How can a small protein grip a run of β-strands where arginines, lysine and glutamate lie among tyrosines and valines? A binder must cover the nonpolar patches while accommodating the charges beside them. The target is an allene oxide cyclase barrel-like domain-containing protein from Sphaerisporangium.

Target sequence: MAALVTALSGASLAVLPPISASAATVPAPTIPAISATALKPVGKPAARSAVKAPEFTYYARFLVNTRPPHAKPGDSWVTYLALYDVKKNRVGDGSARCTAAMVTRQGVIAQCTRVLRTKAGQLTLLGMDDRLGAPPWTSTAAILGGTGRYAGMTGSARVTVTQRNVVFRIHPLG

Starting 63-residue minibinder: MSDDYDDDDFDSDEVISKVELDSPEEDAAAKRFLARKGKTKFTMSDLVEFFKGLDKKDPKILN

Predicted complex (target, then binder):
Amino acid sequence: MAALVTALSGASLAVLPPISASAATVPAPTIPAISATALKPVGKPAARSAVKAPEFTYYARFLVNTRPPHAKPGDSWVTYLALYDVKKNRVGDGSARCTAAMVTRQGVIAQCTRVLRTKAGQLTLLGMDDRLGAPPWTSTAAILGGTGRYAGMTGSARVTVTQRNVVFRIHPLG
Amino acid sequence: MSDDYDDDDFDSDEVISKVELDSPEEDAAAKRFLARKGKTKFTMSDLVEFFKGLDKKDPKILN
Repeated sequence: MAALVTALSGASLAVLPPISASAATVPAPTIPAISATALKPVGKPAARSAVKAPEFTYYARFLVNTRPPHAKPGDSWVTYLALYDVKKNRVGDGSARCTAAMVTRQGVIAQCTRVLRTKAGQLTLLGMDDRLGAPPWTSTAAILGGTGRYAGMTGSARVTVTQRNVVFRIHPLG
Repeated sequence: MSDDYDDDDFDSDEVISKVELDSPEEDAAAKRFLARKGKTKFTMSDLVEFFKGLDKKDPKILN
């Protein structure tokens, strides 16, 4: 008896052309983080010129440092800092929390969040530290903003960690 | 950790074996700065003076 074979389903598969994993390296950073500053109430006529705000530097000494001598991956430690200006005046304090992301024979790669606090407000920094070999170690951190005088601040900081001190070179601007 | 006469715990006498700077121009400025002082290494006090000059764009430091 007739075996009916229905080979009907031919061309219904308009399978998608190649996935356009086009290099949509969309510059997400072009989201106007700058216009976040522009969205704030404008109190001063010269706020726009802050694009190249002057650099400034804070100096610090460790008051507390709980870094273990033999950090393991995932270990965290904290520091507490006395903060000084160039005239060695105490201007505030600071803290950091660091986490060891990788440990090698040469040292530790850490991620550190730091807050610097003065009478004018707080400044938040985040970056990775390559603590390889003996101090000093220099790294770059992002300015994540702040409060008071530091409100709306962007840019970077160079952080130099020595055996007894920390130097923060603050470069405001994106 | 010493508690003797550190000026409110800021240790300006610490010797800094090397300093990583932001650019070749800053590296050259650091070498000139140390040469003027007759030194090969920064103390922390020297470093403060040097970075103060960089921050203020002092021609004596930049040139």

All structures and binding outcomes here are computational predictions, not experimental measurements. All substitutions are in the binder, and each variant is built on and compared with the current lead, initially the starting design.

## S17Y/E26Y

Binder loop residue S17 grazes target P135 and P136, while E26 in helix 1 forms a salt bridge with target R169. What happens when both become tyrosine?

The calculation strongly disfavors the pair and finds no reliable binding arrangement. Losing the salt bridge may contribute, as may the added bulk at position 17.

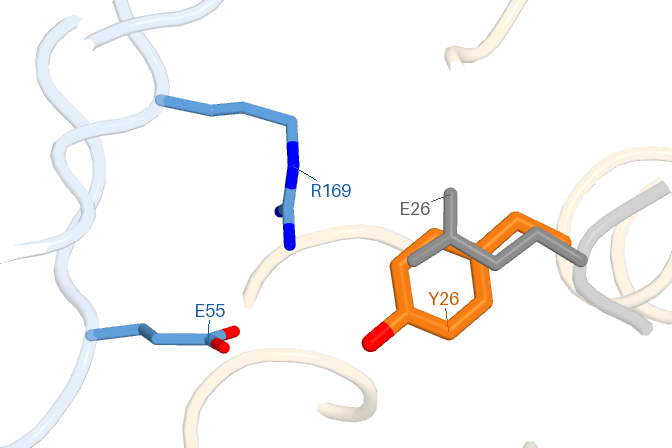
E26Y near target E55 and R169, with the old side chain gray, the new one orange and target residues blue. These views use one predicted model apiece and draw its polar contacts as dashes; only those that persist from model to model count as bonds in the text.

## V19I/D55N

Binder loop residue V19 has no lasting target contact. D55 in helix 2 hydrogen-bonds to target T57 and lies against F56 and the similarly charged E55. How does V19I/D55N fare?

It is predicted to be very helpful and becomes the current lead. I19 reaches target T160, and N55 keeps a hydrogen bond to T57. Extra packing and relief of repulsion could both contribute, although binder D22 now lies near target E55.

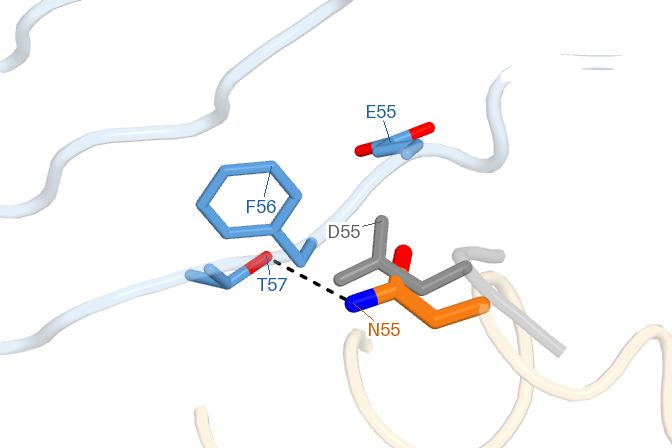
D55N beside target E55, F56 and T57.

## N55L

Binder N55 rests against target E55 and hydrogen-bonds to T57. What does the similarly sized leucine do here?

N55L is expected to hurt. Leucine still touches target E55 but cannot hydrogen-bond to T57, and binder V48 loses contact with target V86. Position 55 seems to need polarity as well as fit.

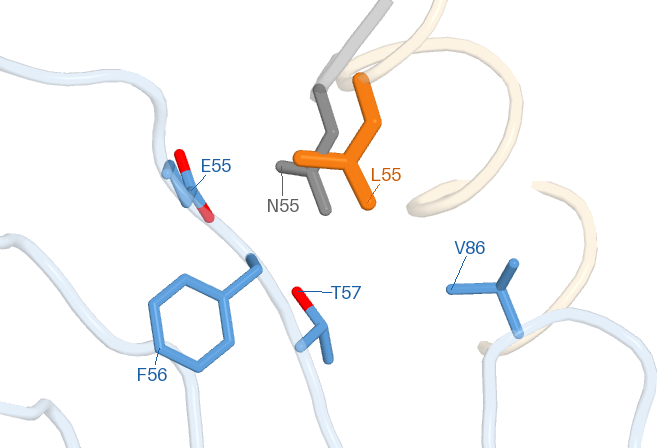
N55L with target E55, F56, T57 and V86.

## D11E/E14T

In the binder's loop, D11 pairs with target R164 and makes a backbone hydrogen bond to N165. E14 hydrogen-bonds to target T162, N165 and the backbone of Q163 and R164. What follows from D11E/E14T?

The pair is predicted to be very harmful, leaving no dependable model of the complex. This network probably requires precise reach, and threonine is much shorter than glutamate, but the two effects cannot be separated.

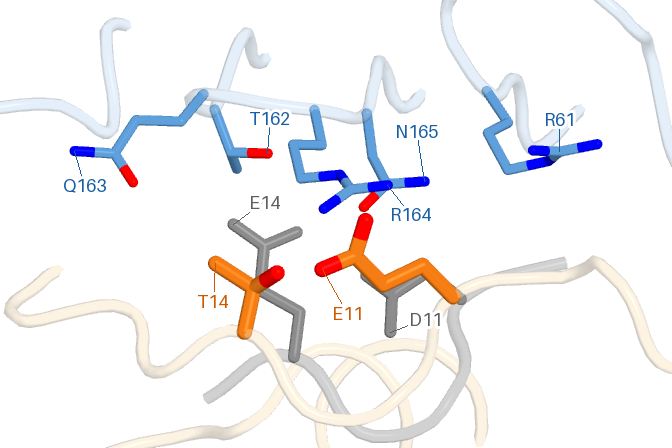
D11E/E14T near target R61 and T162 through N165.

## S45G/K52D

On binder helix 2, S45 hydrogen-bonds to target K88, while K52 has no steady partner. What is the effect of S45G/K52D?

The calculation favors this variant, which becomes the current lead. G45 gives up the hydrogen bond, but D52 contacts target V86, binder D9 meets target Y84, and binder D22 no longer sits close to target E55. A small repositioning may explain the gain, with neither substitution individually credited.

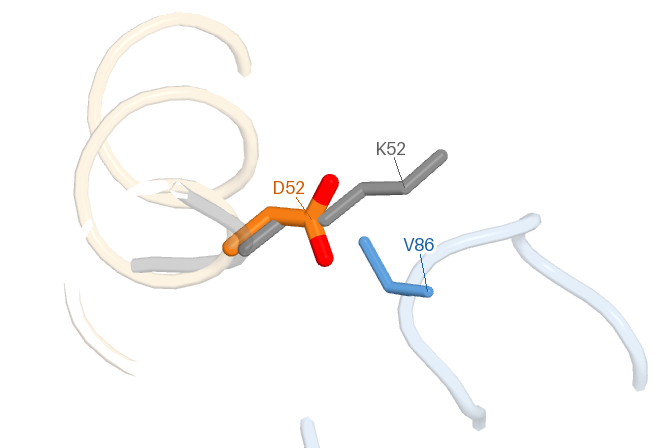
K52D beside target V86.

## E20F/L21P

Binder loop residue E20 lies against target T138 and forms a salt bridge with R158, to which binder L21 makes a backbone hydrogen bond. How does E20F/L21P compare?

It is expected to hurt greatly. The binder docks differently, and neither new residue holds a target contact. Phenylalanine has no charge, and proline restricts the backbone and lacks an amide hydrogen, so both links to R158 are plausibly undermined.

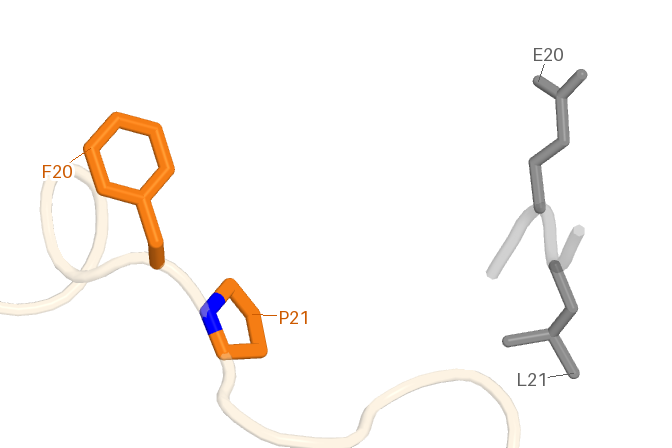
E20F/L21P, with the old binder laid onto the new pose and no target residue close enough to draw.

## V48D

V48 in binder helix 2 nestles against target Y59 and V86. What if it becomes aspartate?

V48D is strongly disfavored by the calculation, and no convincing complex emerges. The likely cost is stripping water from a charge to place it against a largely nonpolar patch.

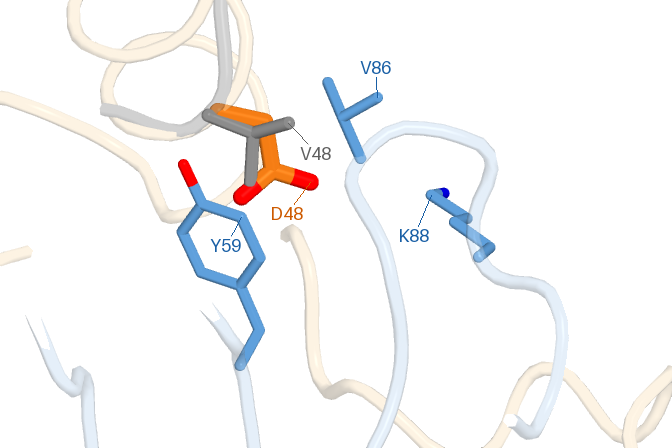
V48D laid onto the earlier design's pose, near target Y59, V86 and K88.

## D9N

Binder loop residue D9 touches target Y84 and K88 and makes a backbone hydrogen bond to R61. What happens when it becomes asparagine?

D9N is predicted to be harmless but no improvement, so the current lead stays. N9 keeps the bond to R61 and loses the other contacts, suggesting that this side chain contributes little.

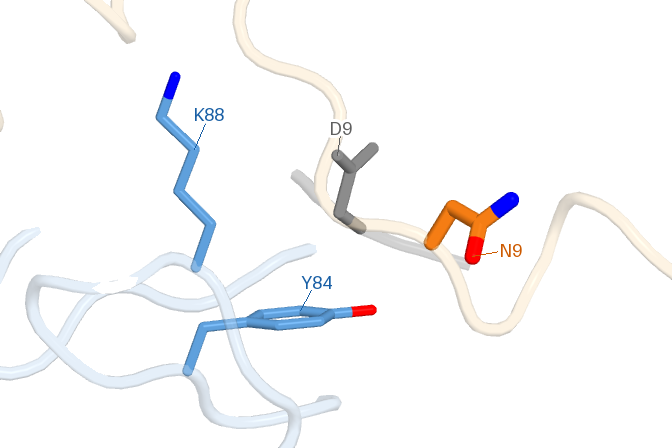
D9N near target Y84 and K88.

## S12D

S12 in the binder's loop hydrogen-bonds to target K88. How does aspartate compare?

S12D is expected to help and is carried forward. D12 lies against K88 and forms a salt bridge with it. Pairing opposite charges probably accounts for the gain.

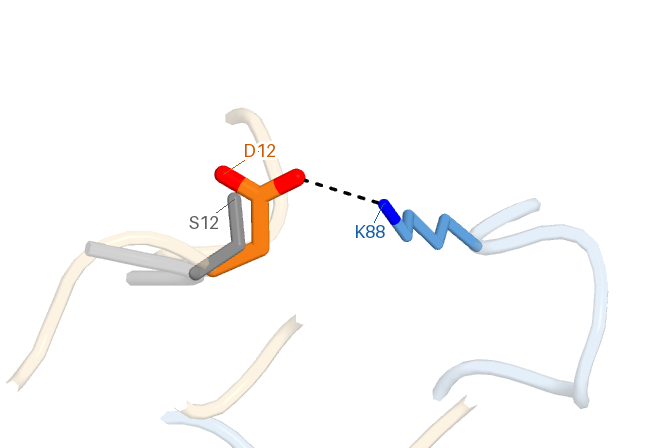
S12D beside target K88.

## D12S/N55D

Binder D12 pairs with target K88, and binder N55 contacts target E55 and T57. What comes of restoring both starting residues?

The double reversal is predicted to be harmful. S12 offers K88 only a hydrogen bond, while D55 brings negative charge back beside target E55. Both may cost something, despite D55 regaining contacts with target F56 and the T57 backbone.

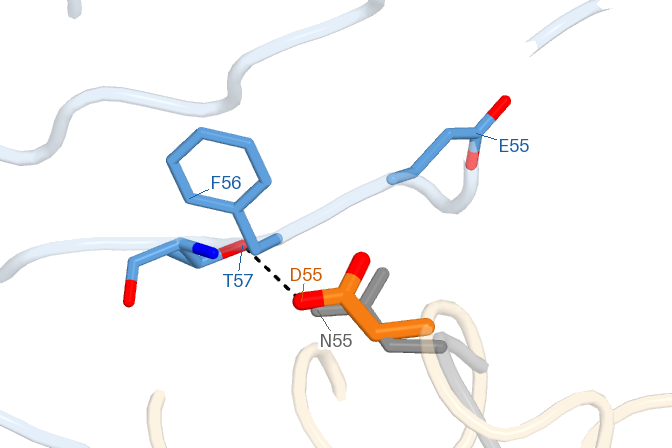
N55D beside target E55, F56 and T57.

## I19V/L47F

Binder I19 now only brushes target T160, and L47 in helix 2 just reaches target Y59. What does I19V/L47F do?

The calculation strongly disfavors it. F47 gains contact with target V167, but V19 has no partner and binder L21 loses its backbone bond to target R158. The larger ring, the smaller residue at 19, or both may shift the loop.

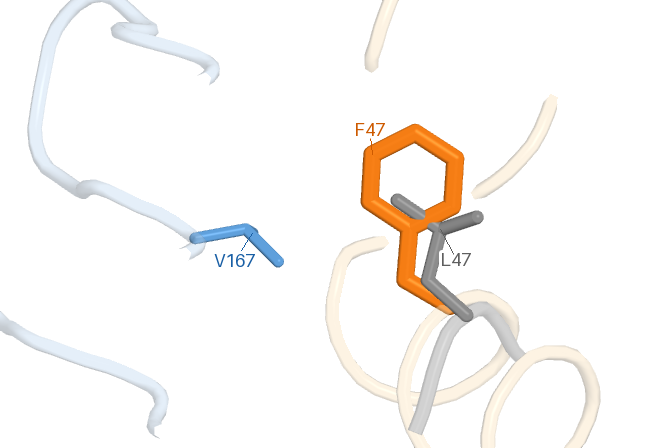
L47F beside target V167.

## L21F/L54M

Binder L21 bonds to target R158 through its backbone, and L54 in helix 2 skims target R169. How does L21F/L54M fare?

This pair is expected to hurt. F21 retains the backbone bond, M54 has no steady contact, and binder K18 slips off target P136. These small differences do not clearly explain the result.

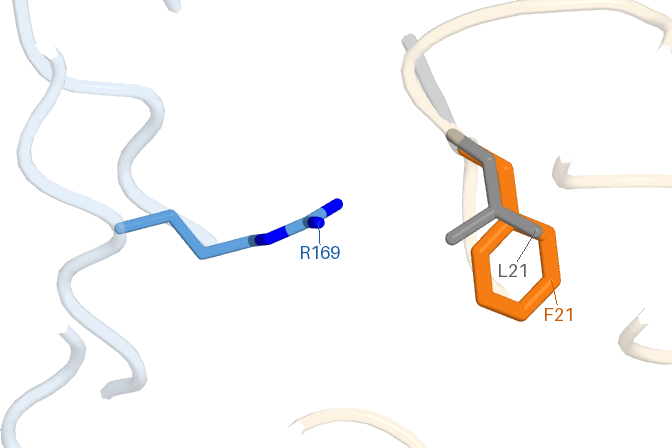
L21F near target R169.

## K18E/E20F

Binder loop residue K18 lies on target P136 and hydrogen-bonds to the A134 backbone, while binder E20 contacts target T138 and R158. What is the effect of K18E/E20F?

The variant is predicted to be harmful. Both new side chains only graze the target. Glutamate cannot replace lysine as a hydrogen-bond donor, and phenylalanine cannot form a salt bridge, which likely outweighs new packing by binder E14 and I16.

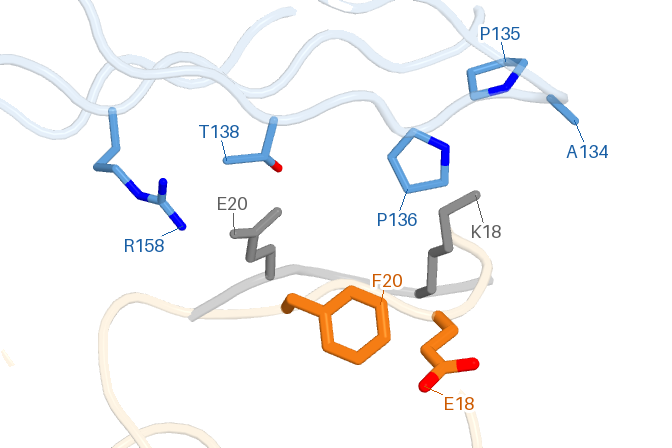
K18E/E20F near target A134, P135, P136, T138 and R158.

## I19L/V48Y

Binder I19 lightly touches target T160, and binder V48 sits against target Y59 and V86. What happens with I19L/V48Y?

It is expected to hurt badly. Y48 keeps both contacts and adds target K88, while L19 loses touch with the target. Tyrosine may be too bulky, or position 19 may need isoleucine's shape; the contacts do not settle which.

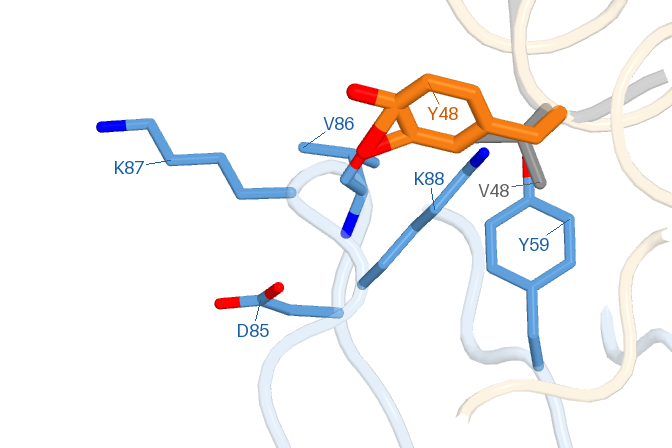
V48Y near target Y59, V86 and K88.

## E20F/E26Y

Binder E20 and E26 form salt bridges with target R158 and R169, respectively. How do aromatic rings perform in their place?

The calculation disfavors the exchange. F20 lies against target T138 and R158, but Y26 hardly reaches R169. Binder L21 and D22 also lose hydrogen bonds to target R158 and H171, respectively. Ring packing apparently does not repay the lost polar interactions.

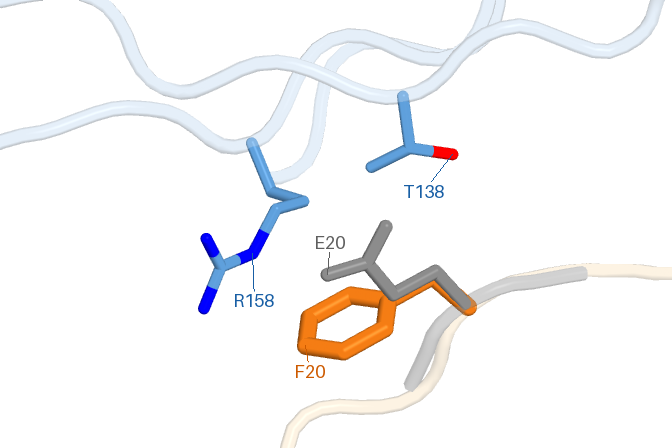
E20F beside target T138 and R158.

## F51K/N55Q

On binder helix 2, F51 covers target V167 and R169, and N55 hydrogen-bonds to target T57. What does F51K/N55Q bring?

The pair is predicted to be very harmful, with no trustworthy docking arrangement. Lysine would remove nonpolar cover and put positive charge near R169, while the longer glutamine may misplace the bond to T57.

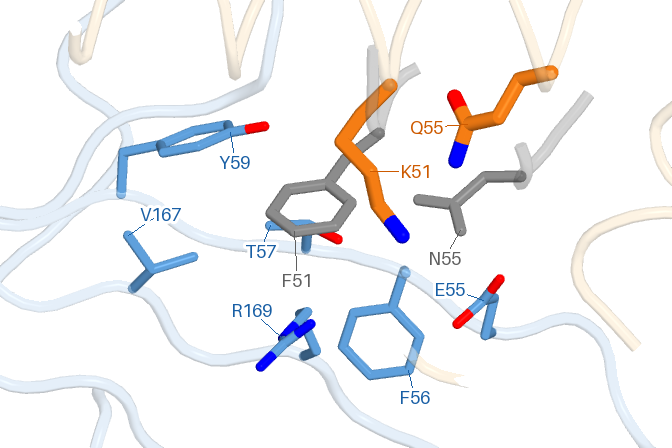
F51K/N55Q near target E55, T57, V167 and R169.

## F10Y/D52F

Binder loop residue F10 fits against target Y59, Y84 and K88, while binder D52 touches target V86. How does F10Y/D52F compare?

It is strongly disfavored by the calculation, which cannot place the binder with confidence. The added hydroxyl may not fit at position 10, or the ring at 52 may crowd the helix contact.

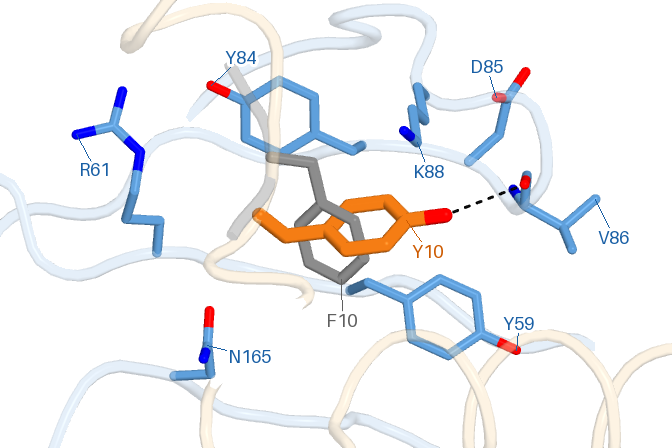
F10Y near target Y59, R61, Y84 and K88.

## D11N/L21F

Binder D11 has a salt bridge to target R164 and a backbone bond to N165, and binder L21 has a backbone bond to target R158. What follows from D11N/L21F?

The pair is expected to hurt. All three interactions fade to glancing contacts. Neutralizing D11 is a plausible cause, although L21F appears in another disfavored variant and may share responsibility.

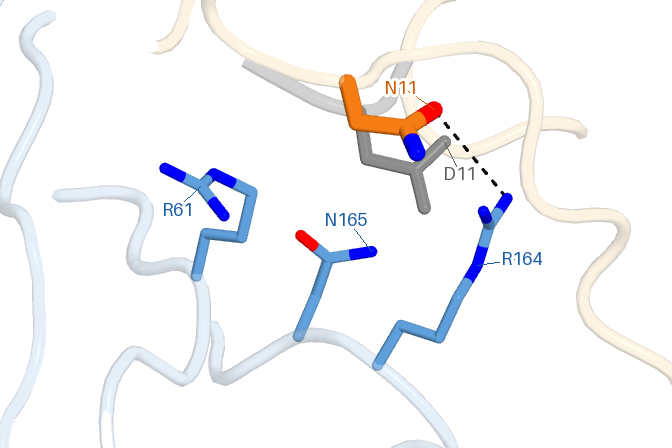
D11N near target R61, R164 and N165.

## The resulting design

The best design overall is the lead established by S12D. It carries S12D/V19I/S45G/K52D/D55N and is strongly favored by the calculation over the start, with a confidently modelled interface.

Final sequence: MSDDYDDDDFDDDEVISKIELDSPEEDAAAKRFLARKGKTKFTMGDLVEFFDGLNKKDPKILN

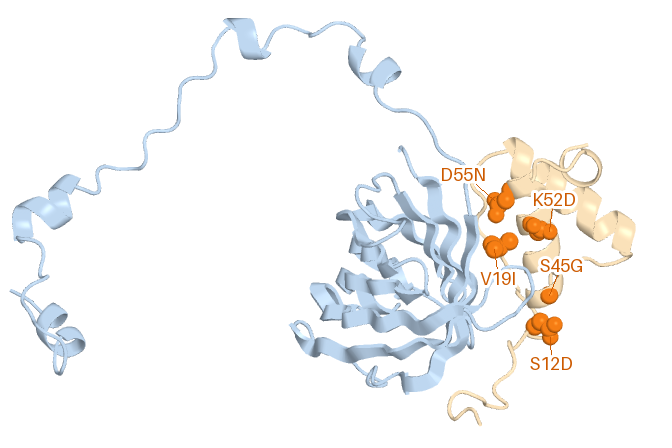
The final complex, with the target pale blue, the binder pale orange and side chains that differ from the start as orange spheres.

## What this target wants

The predictions favor acidic binder residues facing the target's positive charges: D11 at R164, D12 at K88, E20 at R158, E26 at R169, and D22 at both R158 and R169. Only D12's benefit is tested alone. Binder E14, K18 and the L21 backbone add hydrogen bonds, whereas the charge at position 9 appears dispensable.

The modelled nonpolar contacts come from binder F10 against target Y59 and Y84, V48 against Y59 and V86, and M44 and F51 against V167. At binder position 55, the calculations favor a neutral hydrogen-bonding side chain, asparagine, beside target E55 and T57. I19, G45 and D52 are retained, though their individual contributions are unresolved.

The predictions argue against aspartate at binder position 48 or leucine at 55. Paired substitutions also caution against replacing salt-bridging acids with rings, altering the D11/E14 network, and introducing proline at 21 or lysine at 51. The calculation disfavors every variant carrying a new aromatic residue, even when its ring gains contacts.